The target is the bacterial protein RlpA, a probable endolytic peptidoglycan transglycosylase.

Target sequence: MRFFVLALVVGLTGCRTTRGSGDGLGEGLASFYGKELHGRPTASGEPFDKEAFTAAHRTLPFGACVLVTVLASGATVEVRVNDRGPFVAGRIIDVSEAAARTLGFIDAGVARVRLRRCD

Starting minibinder sequence: EPEFAPTDPAENARHVLGLRARVERIREQQGPAAALREVEQFLQRYGNYLQAAGYGSLLELRDEVRRAA

Folding the sequences together gives this model.
Amino acid sequence: MRFFVLALVVGLTGCRTTRGSGDGLGEGLASFYGKELHGRPTASGEPFDKEAFTAAHRTLPFGACVLVTVLASGATVEVRVNDRGPFVAGRIIDVSEAAARTLGFIDAGVARVRLRRCD
Amino acid sequence: EPEFAPTDPAENARHVLGLRARVERIREQQGPAAALREVEQFLQRYGNYLQAAGYGSLLELRDEVRRAA
């Protein structure tokens, strides 16, 4: 039955959610770090700097360059992955405050985005 | 529940996701005040070991529980 494709369709696990060799990394919600997190170590060991163009991603290697595009506006920024997260269902990336400001979603707090590798 | 491993980001990620599910169960079974105490106790005990994005996720959970209370 169609309902048994749930394990297949939900494709929840890992790299099967994207075209692995392509530049697409999926679509989902983005948010940004609160300013109170400035200076706290990231998972890479680098301190979080709210003014640097950096991001948390669950699986991309540290140092990876990601293009973040807000779907509603087309606004785009490059960020470097230096942290792990976010740990909220449906959220695929958290960006620095500077990145969120450039993308124009500070006031909304979240935005739907598409991610691509910069290359 | 599993012992928190200070410098291990993957283990910290599992704990943050597990905490969210546990807090929702506590809210349903014991009410929002008990759920809030659970999040606040975890933050007080372990928050200094979490990296920036992990800590931020728990602050968001705390704020969600506070709004529901």
């Amino acid at each position: 039955m169609r309902f048994f494709v749930l394990a297949l369709v939900v494709g929840l696990t890992g790299c099967r959610t994207t075209r692995g060799s392509g530049d697409g990394l999926g679509e989902g919600l983005a948010s940004f770090y609160g300013k109170e997190l400035h200076g706290r170590p990231t998972a890479s060991g680098e301190p979080f700097d709210k003014e640097a163009f950096t991001a948390a991603h669950r699986t991309l290697p540290f140092g990876a360059c990601v293009l973040v595009t807000v779907l509603a506006s087309g606004a785009t920024v490059e960020v470097r992955v230096n942290d792990r997260g976010p740990f909220v269902a449906g959220r695929i990336i958290d960006v620095s405050e500077a990145a969120a400001r450039t993308l124009g979603f500070i006031d909304a707090g979240v935005a739907r985005v598409r991610l691509r590798r910069c290359d | 529940e599993p012992e928190f491993a200070p410098t291990d980001p993957a283990e910290n990620a599992r704990h943050v996701l597990g905490l969210r599910a546990r807090v929702e169960r506590i809210r349903e079974q014991q009410g929002p005040a008990a759920a809030l105490r659970e999040v606040e106790q975890f933050l007080q005990r372990y928050g200094n070991y979490l990296q920036a994005a992990g800590y931020g996720s728990l602050l968001e959970l705390r704020d969600e529980v506070r709004r529901a209370a």

Every structure and binding outcome here is a computed prediction, not a measurement.

## Round 1: positions 6, 51 and 69

The binder takes phenylalanine in place of Pro6, threonine in place of Gln51 and leucine in place of Ala69. Of these, only Gln51 steadily touches the target, lying against its Thr42 and Ala43 and hydrogen-bonding to its Arg84 backbone.

Computed binding goes up, and this becomes the parent sequence. Thr51 keeps the packing without the hydrogen bond, while the other two stay clear of the target. The contacts do not explain the gain.

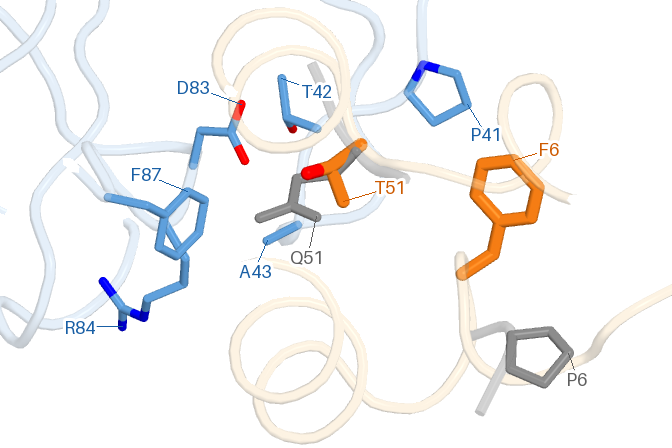
Thr51 and Phe6 near target Pro41, Thr42, Ala43 and Arg84, with old side chains gray, new ones orange and target residues blue. Dashes in these pictures mark polar contacts in a single prediction; the text counts only contacts that most of the models share.

## Round 2: positions 17 and 60

Next come glycine in place of Leu17, which rests on the target's Phe87, and arginine in place of Glu60, which forms a salt bridge with the target's Arg91.

Computed binding goes down, so the parent stands. Gly17 loses Phe87. Arg60 hydrogen-bonds to target Ser31 and the Phe32 backbone, but puts a positive charge beside Arg91. Lost packing and repulsion could both contribute.

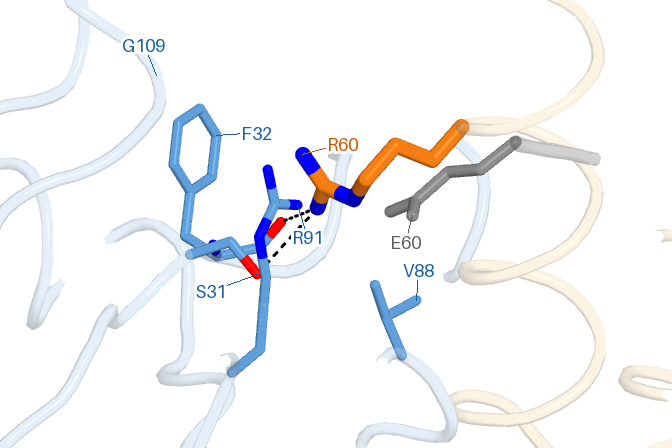
Arginine in place of Glu60, with target Ser31, Phe32 and Arg91.

## Round 3: positions 13 and 50

Methionine goes in place of both Ala13, which touches target Phe87, and Leu50, whose backbone hydrogen-bonds to target Arg40.

Computed binding holds about level, and the parent is kept. Both contacts persist: the longer side chain at 13 finds no new partner, and a backbone bond need not depend on the side chain.

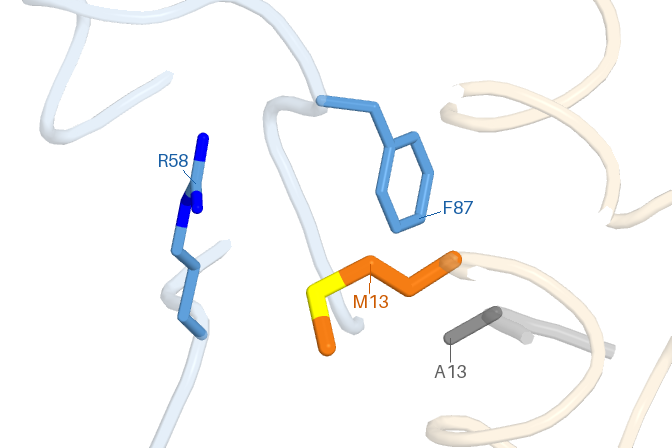
Methionine in place of Ala13, with target Arg58 and Phe87.

## Round 4: positions 13 and 52

This round puts glycine in place of Ala13, beside target Phe87, and valine in place of Ala52. That alanine sits against target Tyr33 and Phe48, sharing a backbone-to-backbone hydrogen bond with Pro41.

Computed binding goes down sharply, with no reliable model of the complex, and both mutations are dropped. Branched valine may crowd a snug site, or glycine may loosen the first helix.

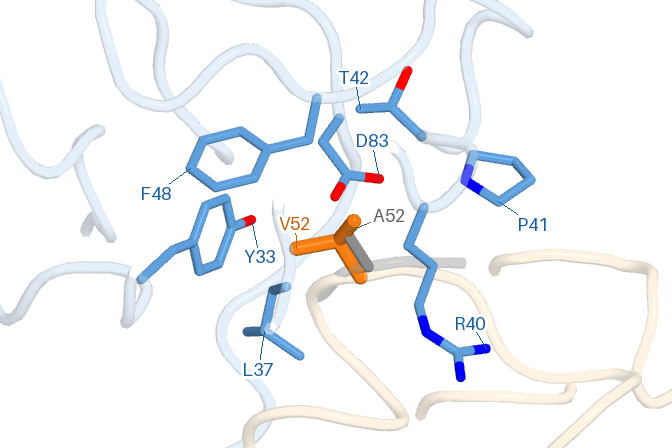
Valine in place of Ala52, with target Tyr33, Pro41 and Phe48.

## Round 5: positions 13 and 53

Now we try tyrosine in place of Ala13 and asparagine in place of Ala53. Ala13 touches target Phe87; Ala53, in the third helix, touches target Tyr33 and hydrogen-bonds through its backbone to Asp83.

Up goes computed binding, giving a new parent. Tyr13 spans target Phe87 and Arg84. Asn53 keeps alanine's contacts, reaches target Ala56 and Phe87, and hydrogen-bonds to Asp94. A broad ring and a well-placed amide are both plausible contributors.

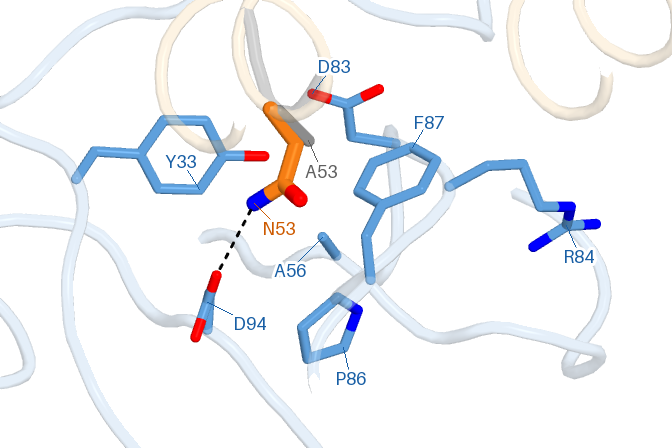
Asparagine in place of Ala53, with target Tyr33, Ala56, Asp83, Phe87 and Asp94.

## Round 6: positions 9, 17 and 59

The mutations are alanine in place of Pro9 and isoleucine in place of both Leu17 and Leu59. On the target, Pro9 meets Ala43, Leu17 meets Phe87, and Leu59 only grazes Glu36.

The parent stays, as computed binding goes down. Ala9 trades Ala43 for target Arg84, while the isoleucines keep the same partners. The first helix may sit differently, and isoleucine generally favors helices less than leucine does.

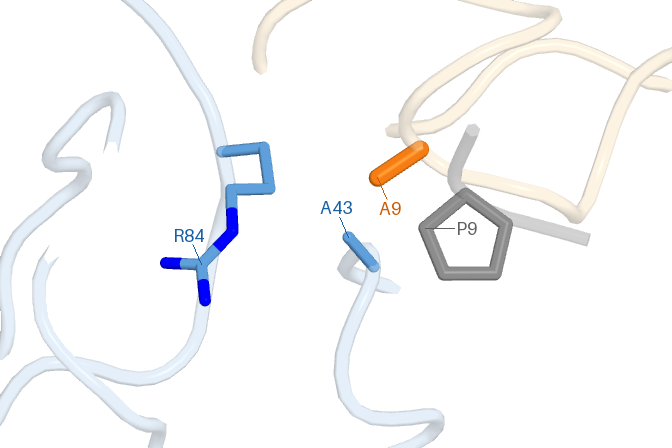
Alanine in place of Pro9, with target Ala43 and Arg84.

## Round 7: positions 17 and 60

Here the binder has lysine in place of Leu17 and tyrosine in place of Glu60, residues that engage target Phe87 and Arg91 respectively.

Computed binding goes down a long way, and neither is kept. Lys17 leaves Phe87, and Tyr60 merely brushes Arg91. The binder also loses Leu50's bond to target Arg40 and Asn53's contact with Phe87. As in round 2, hydrophobic packing and the salt bridge vanish together, so their costs cannot be separated.

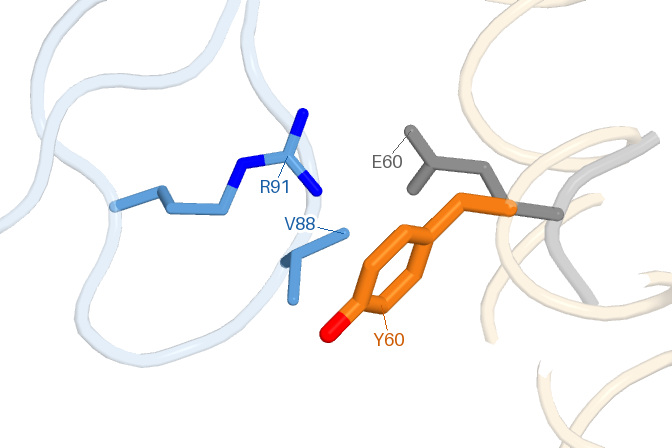
Tyrosine in place of Glu60, with target Val88 and Arg91.

## Round 8: positions 13 and 52

We put asparagine in place of Tyr13, which covers target Arg84 and Phe87, and threonine in place of Ala52, here against target Tyr33 and Arg40 and bonded to Pro41.

Computed binding goes down steeply, leaving the parent unchanged. Thr52 adds packing and hydrogen bonds to the target backbone, but Asn13 loses Arg84, the binder's Pro9 leaves target Ala43, and its Val16 and Asn53 leave Phe87. Losing the ring, or wedging a branched residue into 52, may shift the binder.

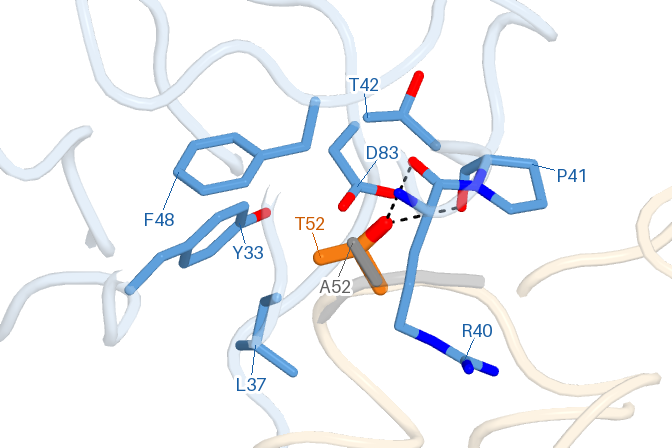
Threonine in place of Ala52, with target Tyr33, Leu37, Arg40, Pro41 and Phe48.

## Round 9: positions 15 and 26

The first helix receives alanine in place of His15 and leucine in place of Ile26. Neither original residue has a lasting contact with the target.

Computed binding goes up, and both mutations join the parent. The new residues are also off the interface. Both are good helix formers, so a steadier helix is a possible explanation.

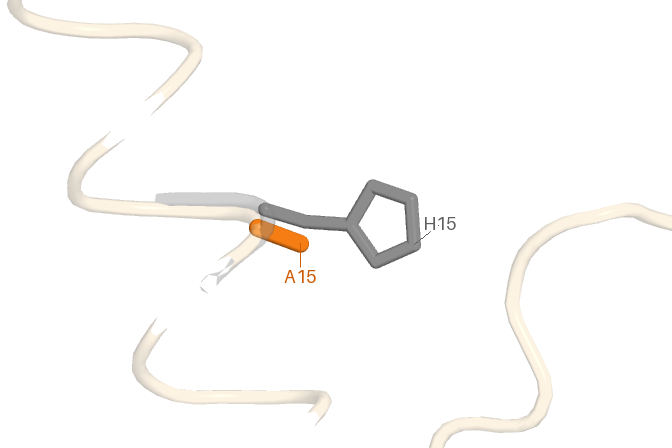
Alanine in place of His15, with no target residue near enough to draw.

## Round 10: positions 13 and 56

This variant has leucine in place of Tyr13 and asparagine in place of Gly56. In the current parent, Tyr13 lies against target Arg58, Gly85 and Phe87 and hydrogen-bonds to Arg58; Gly56 skims target Leu37.

Computed binding goes down heavily, no convincing complex emerges, and the parent remains. Leucine lacks tyrosine's flat ring and hydroxyl, a likely cost, though Asn56 may share responsibility.

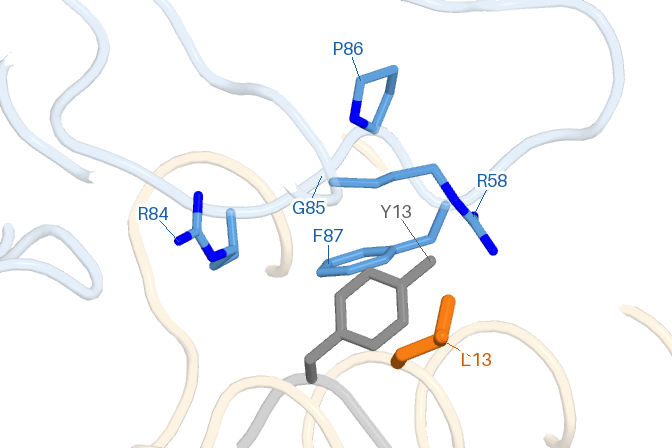
Leucine in place of Tyr13, with target Arg58, Gly85 and Phe87.

## Round 11: positions 13, 51 and 53

We try threonine in place of Tyr13, glutamine in place of Thr51 and alanine in place of Asn53. Tyr13 contacts target Arg58, Gly85 and Phe87, Thr51 contacts Thr42 and Ala43, and Asn53 bonds to Asp83 and Asp94.

With computed binding far down and the binder's placement uncertain, the variant is discarded. Gln51 and Ala53 were tolerated in the starting design, so the trouble may be Thr13, or losing several supports at once.

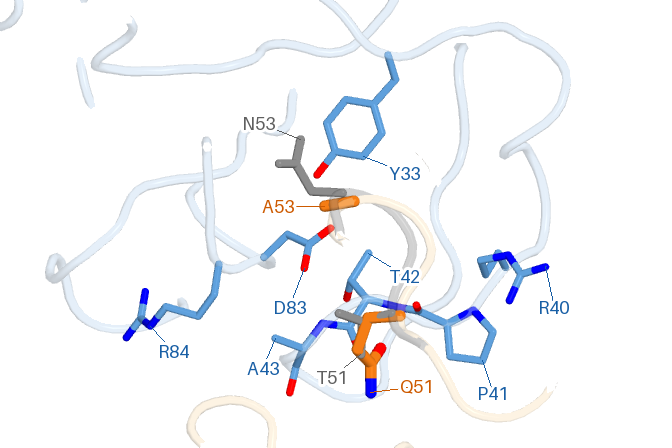
Ala53 and Gln51 laid onto the parent's pose, with target Tyr33, Thr42, Ala43, Asp83 and Arg84.

## Round 12: positions 9 and 16

The first helix takes lysine in place of Pro9, which touches target Ala43, and isoleucine in place of Val16, which touches target Phe87.

There is a large move down in computed binding, and the parent is retained. Lys9 lies against target Arg84, as Ala9 did. Ile16 still meets Phe87, but the binder's Leu17 and Asn53 lose it, and Tyr13 loses its bond to target Arg58. The helix seems to have been reseated.

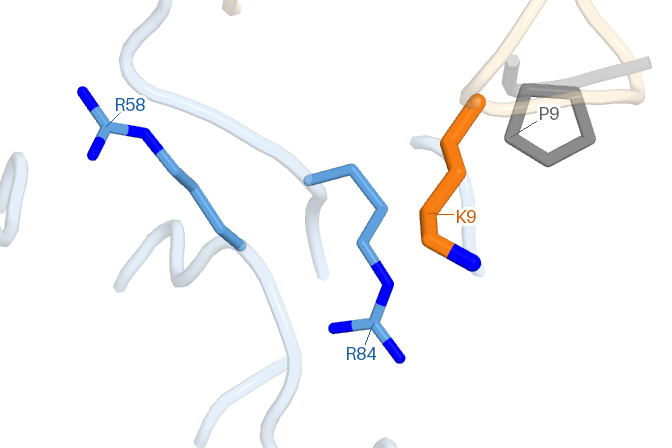
Lysine in place of Pro9, with the old binder laid onto the new pose beside target Arg58 and Arg84.

## Round 13: positions 50 and 53

Next are glycine in place of Leu50, whose backbone binds target Arg40, and tryptophan in place of Asn53, which sits among target Tyr33, Ala56 and Phe87 and bonds to Asp83 and Asp94.

Computed binding goes far down, without a dependable bound structure, and the parent carries on. Tryptophan is probably too bulky for a site that accepts alanine and asparagine, and glycine may slacken the loop.

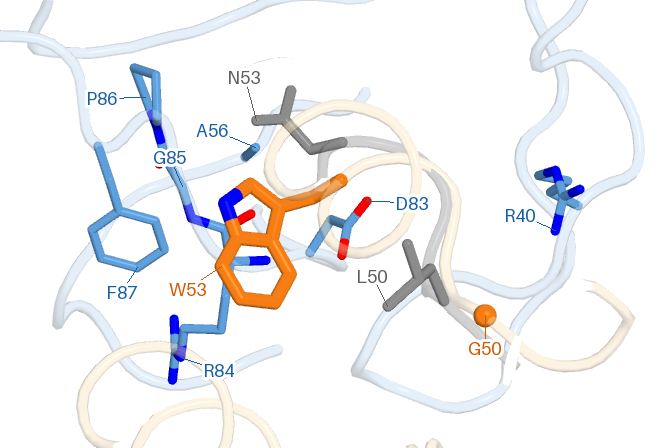
Trp53 and Gly50, with target Arg40, Ala56, Asp83 and Phe87.

## Round 14: positions 8 and 56

The binder gets asparagine in place of Asp8, which makes no regular target contact, and histidine in place of Gly56, which only just reaches target Leu37.

Computed binding goes up, making this the parent. His56 hydrogen-bonds to the target's Phe32 backbone and nestles against Tyr33 and Leu37, while Asn8 stays off the interface. The binder's Phe6 picks up target Pro41, although Leu50's bond to Arg40 and some packing by Tyr13 and Asn53 lapse. Histidine probably helps by filling space glycine left empty.

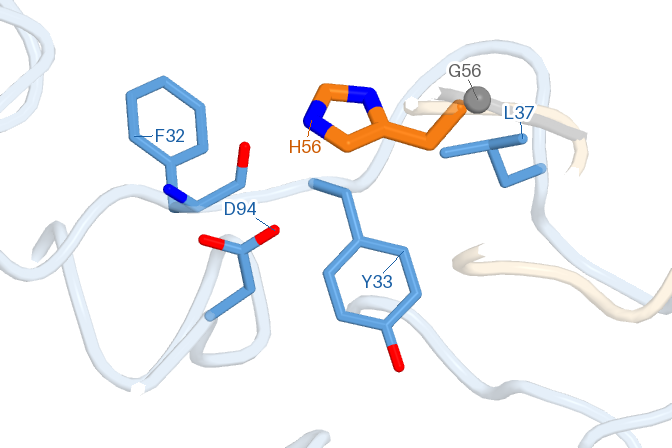
Histidine in place of Gly56, with target Phe32, Tyr33 and Leu37.

## Round 15: positions 13 and 55

Here we have methionine in place of Tyr13, now against target Arg84 and Phe87, and isoleucine in place of Tyr55, which lies on target Leu37 and Arg40.

Computed binding goes down markedly, and both are set aside. Ile55 keeps its partners, and the binder's Arg20 gains a bond to the Phe87 backbone, but Met13 misses Arg84. That shorter footprint is a plausible cause.

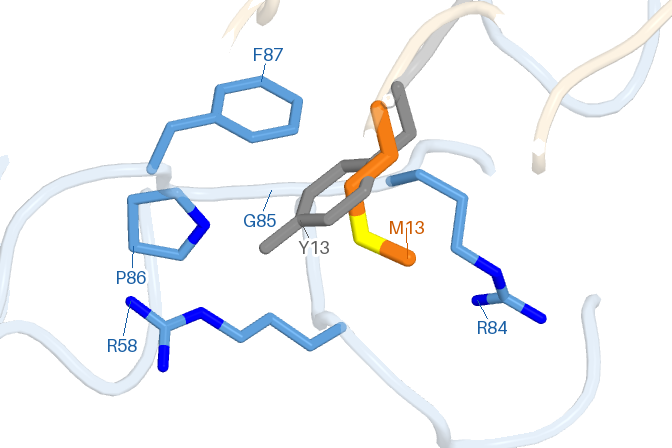
Methionine in place of Tyr13, with target Arg84 and Phe87.

## Round 16: positions 47 and 55

Tyrosine in place of Gly47 is paired with isoleucine in place of Tyr55. The glycine's backbone bonds to target Arg40, and Tyr55 touches Arg40 and Leu37.

Computed binding is essentially unchanged, as is the parent. The old contacts survive, Tyr47 leans on Arg40, and the binder's Asn48 backbone bonds to it too. Unless these additions mask a cost, Ile55 is tolerated, pointing to Met13 in round 15.

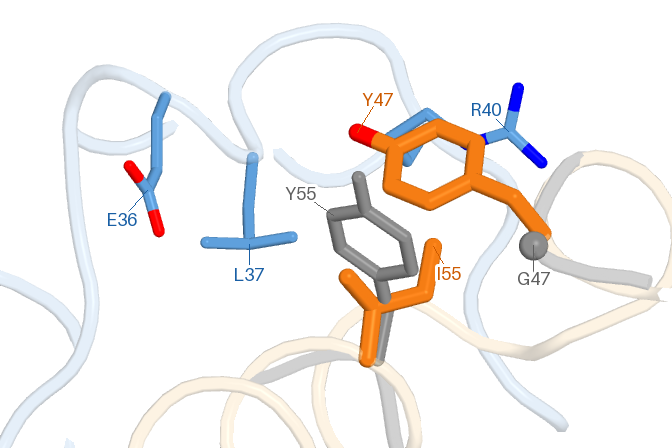
Ile55 and Tyr47, with target Glu36, Leu37 and Arg40.

## Round 17: positions 17, 51 and 56

We introduce phenylalanine in place of Leu17, leucine in place of Thr51 and tyrosine in place of His56. Their target partners are Phe87 for Leu17, Thr42 and Ala43 for Thr51, and Phe32, Tyr33 and Leu37 for His56.

Computed binding goes down by a wide margin, so the parent holds. Phe17 keeps Phe87, Leu51 adds target Pro41, and Tyr56 adds Ser31 and Asp94. Yet the binder's Val16 and Ser57 lose Phe87, and Ala52 loses target Phe48. The extra bulk may pry those contacts apart.

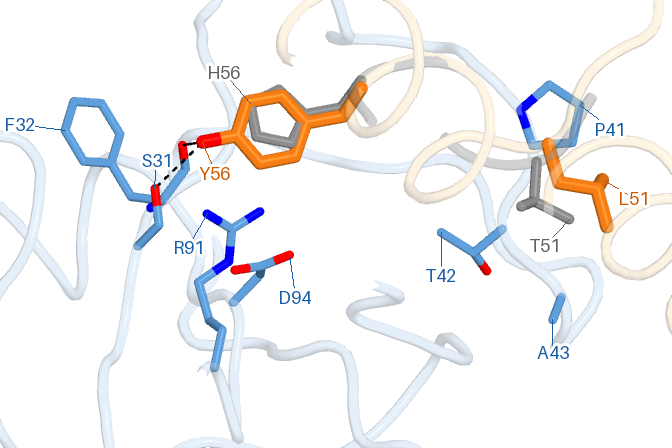
Tyr56 and Leu51, with target Ser31, Phe32, Pro41, Thr42, Ala43 and Asp94.

## Round 18: positions 6 and 13

This round has proline in place of Phe6, which touches target Pro41, and serine in place of Tyr13, which covers target Arg84 and Phe87.

Computed binding goes down, and the parent is kept. Pro6 still meets Pro41, whereas Ser13 retains only Phe87, again suggesting that tyrosine's reach matters.

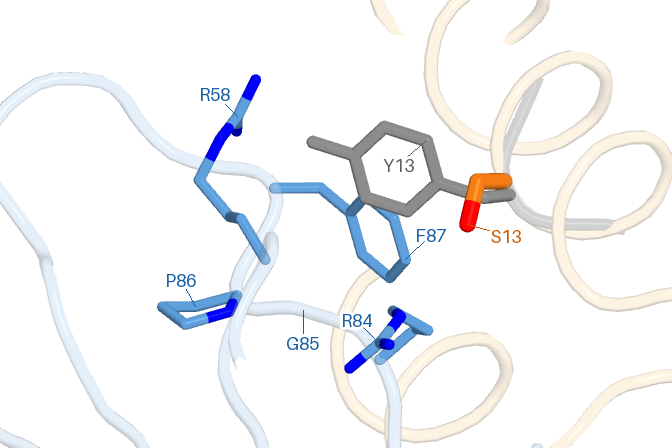
Serine in place of Tyr13, with target Arg84 and Phe87.

## What RlpA wants from a binder

The best design is the round 14 parent, carrying the mutations of rounds 1, 5, 9 and 14. Its computed binding is far above the start's, and its interface is predicted with confidence.

Final sequence: EPEFAFTNPAENYRAVLGLRARVERLREQQGPAAALREVEQFLQRYGNYLTANGYHSLLELRDEVRRAL

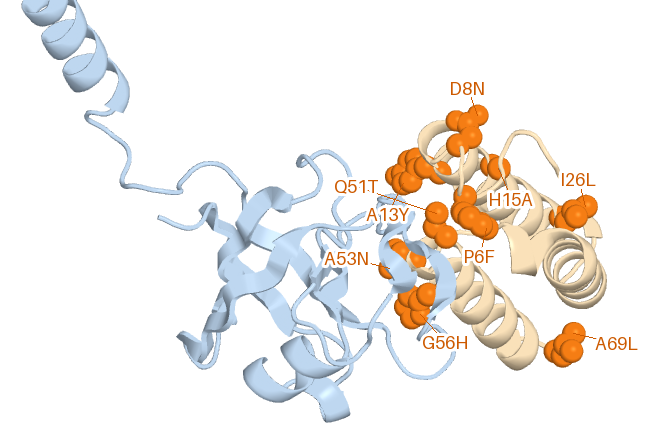
The final complex, with the target pale blue, the binder pale orange and side chains that differ from the start as orange spheres.

The predictions favor surrounding the target's Phe87 with the binder's Tyr13, Val16, Leu17, Arg20 and Ser57. Tyrosine at 13 also reaches target Arg84, and every variant that replaces it fares worse. Proline at 9 suits target Ala43.

They also favor compact residues at binder positions 51 to 53: threonine against target Thr42 and Ala43, alanine against Tyr33 and Phe48 with its backbone bonded to Pro41, and asparagine bonded to Asp83 and Asp94. Further along, the preferred choices are tyrosine or perhaps isoleucine at 55 over target Leu37 and Arg40, histidine at 56 by the Phe32 backbone, and glutamate at 60 opposite Arg91.

The predictions argue against branching at 52, great bulk at 53, giving up Leu17 or the salt bridge, and adding contacts at the expense of those around target Phe87. Since mutations always came in groups, each of these single-position preferences is an inference.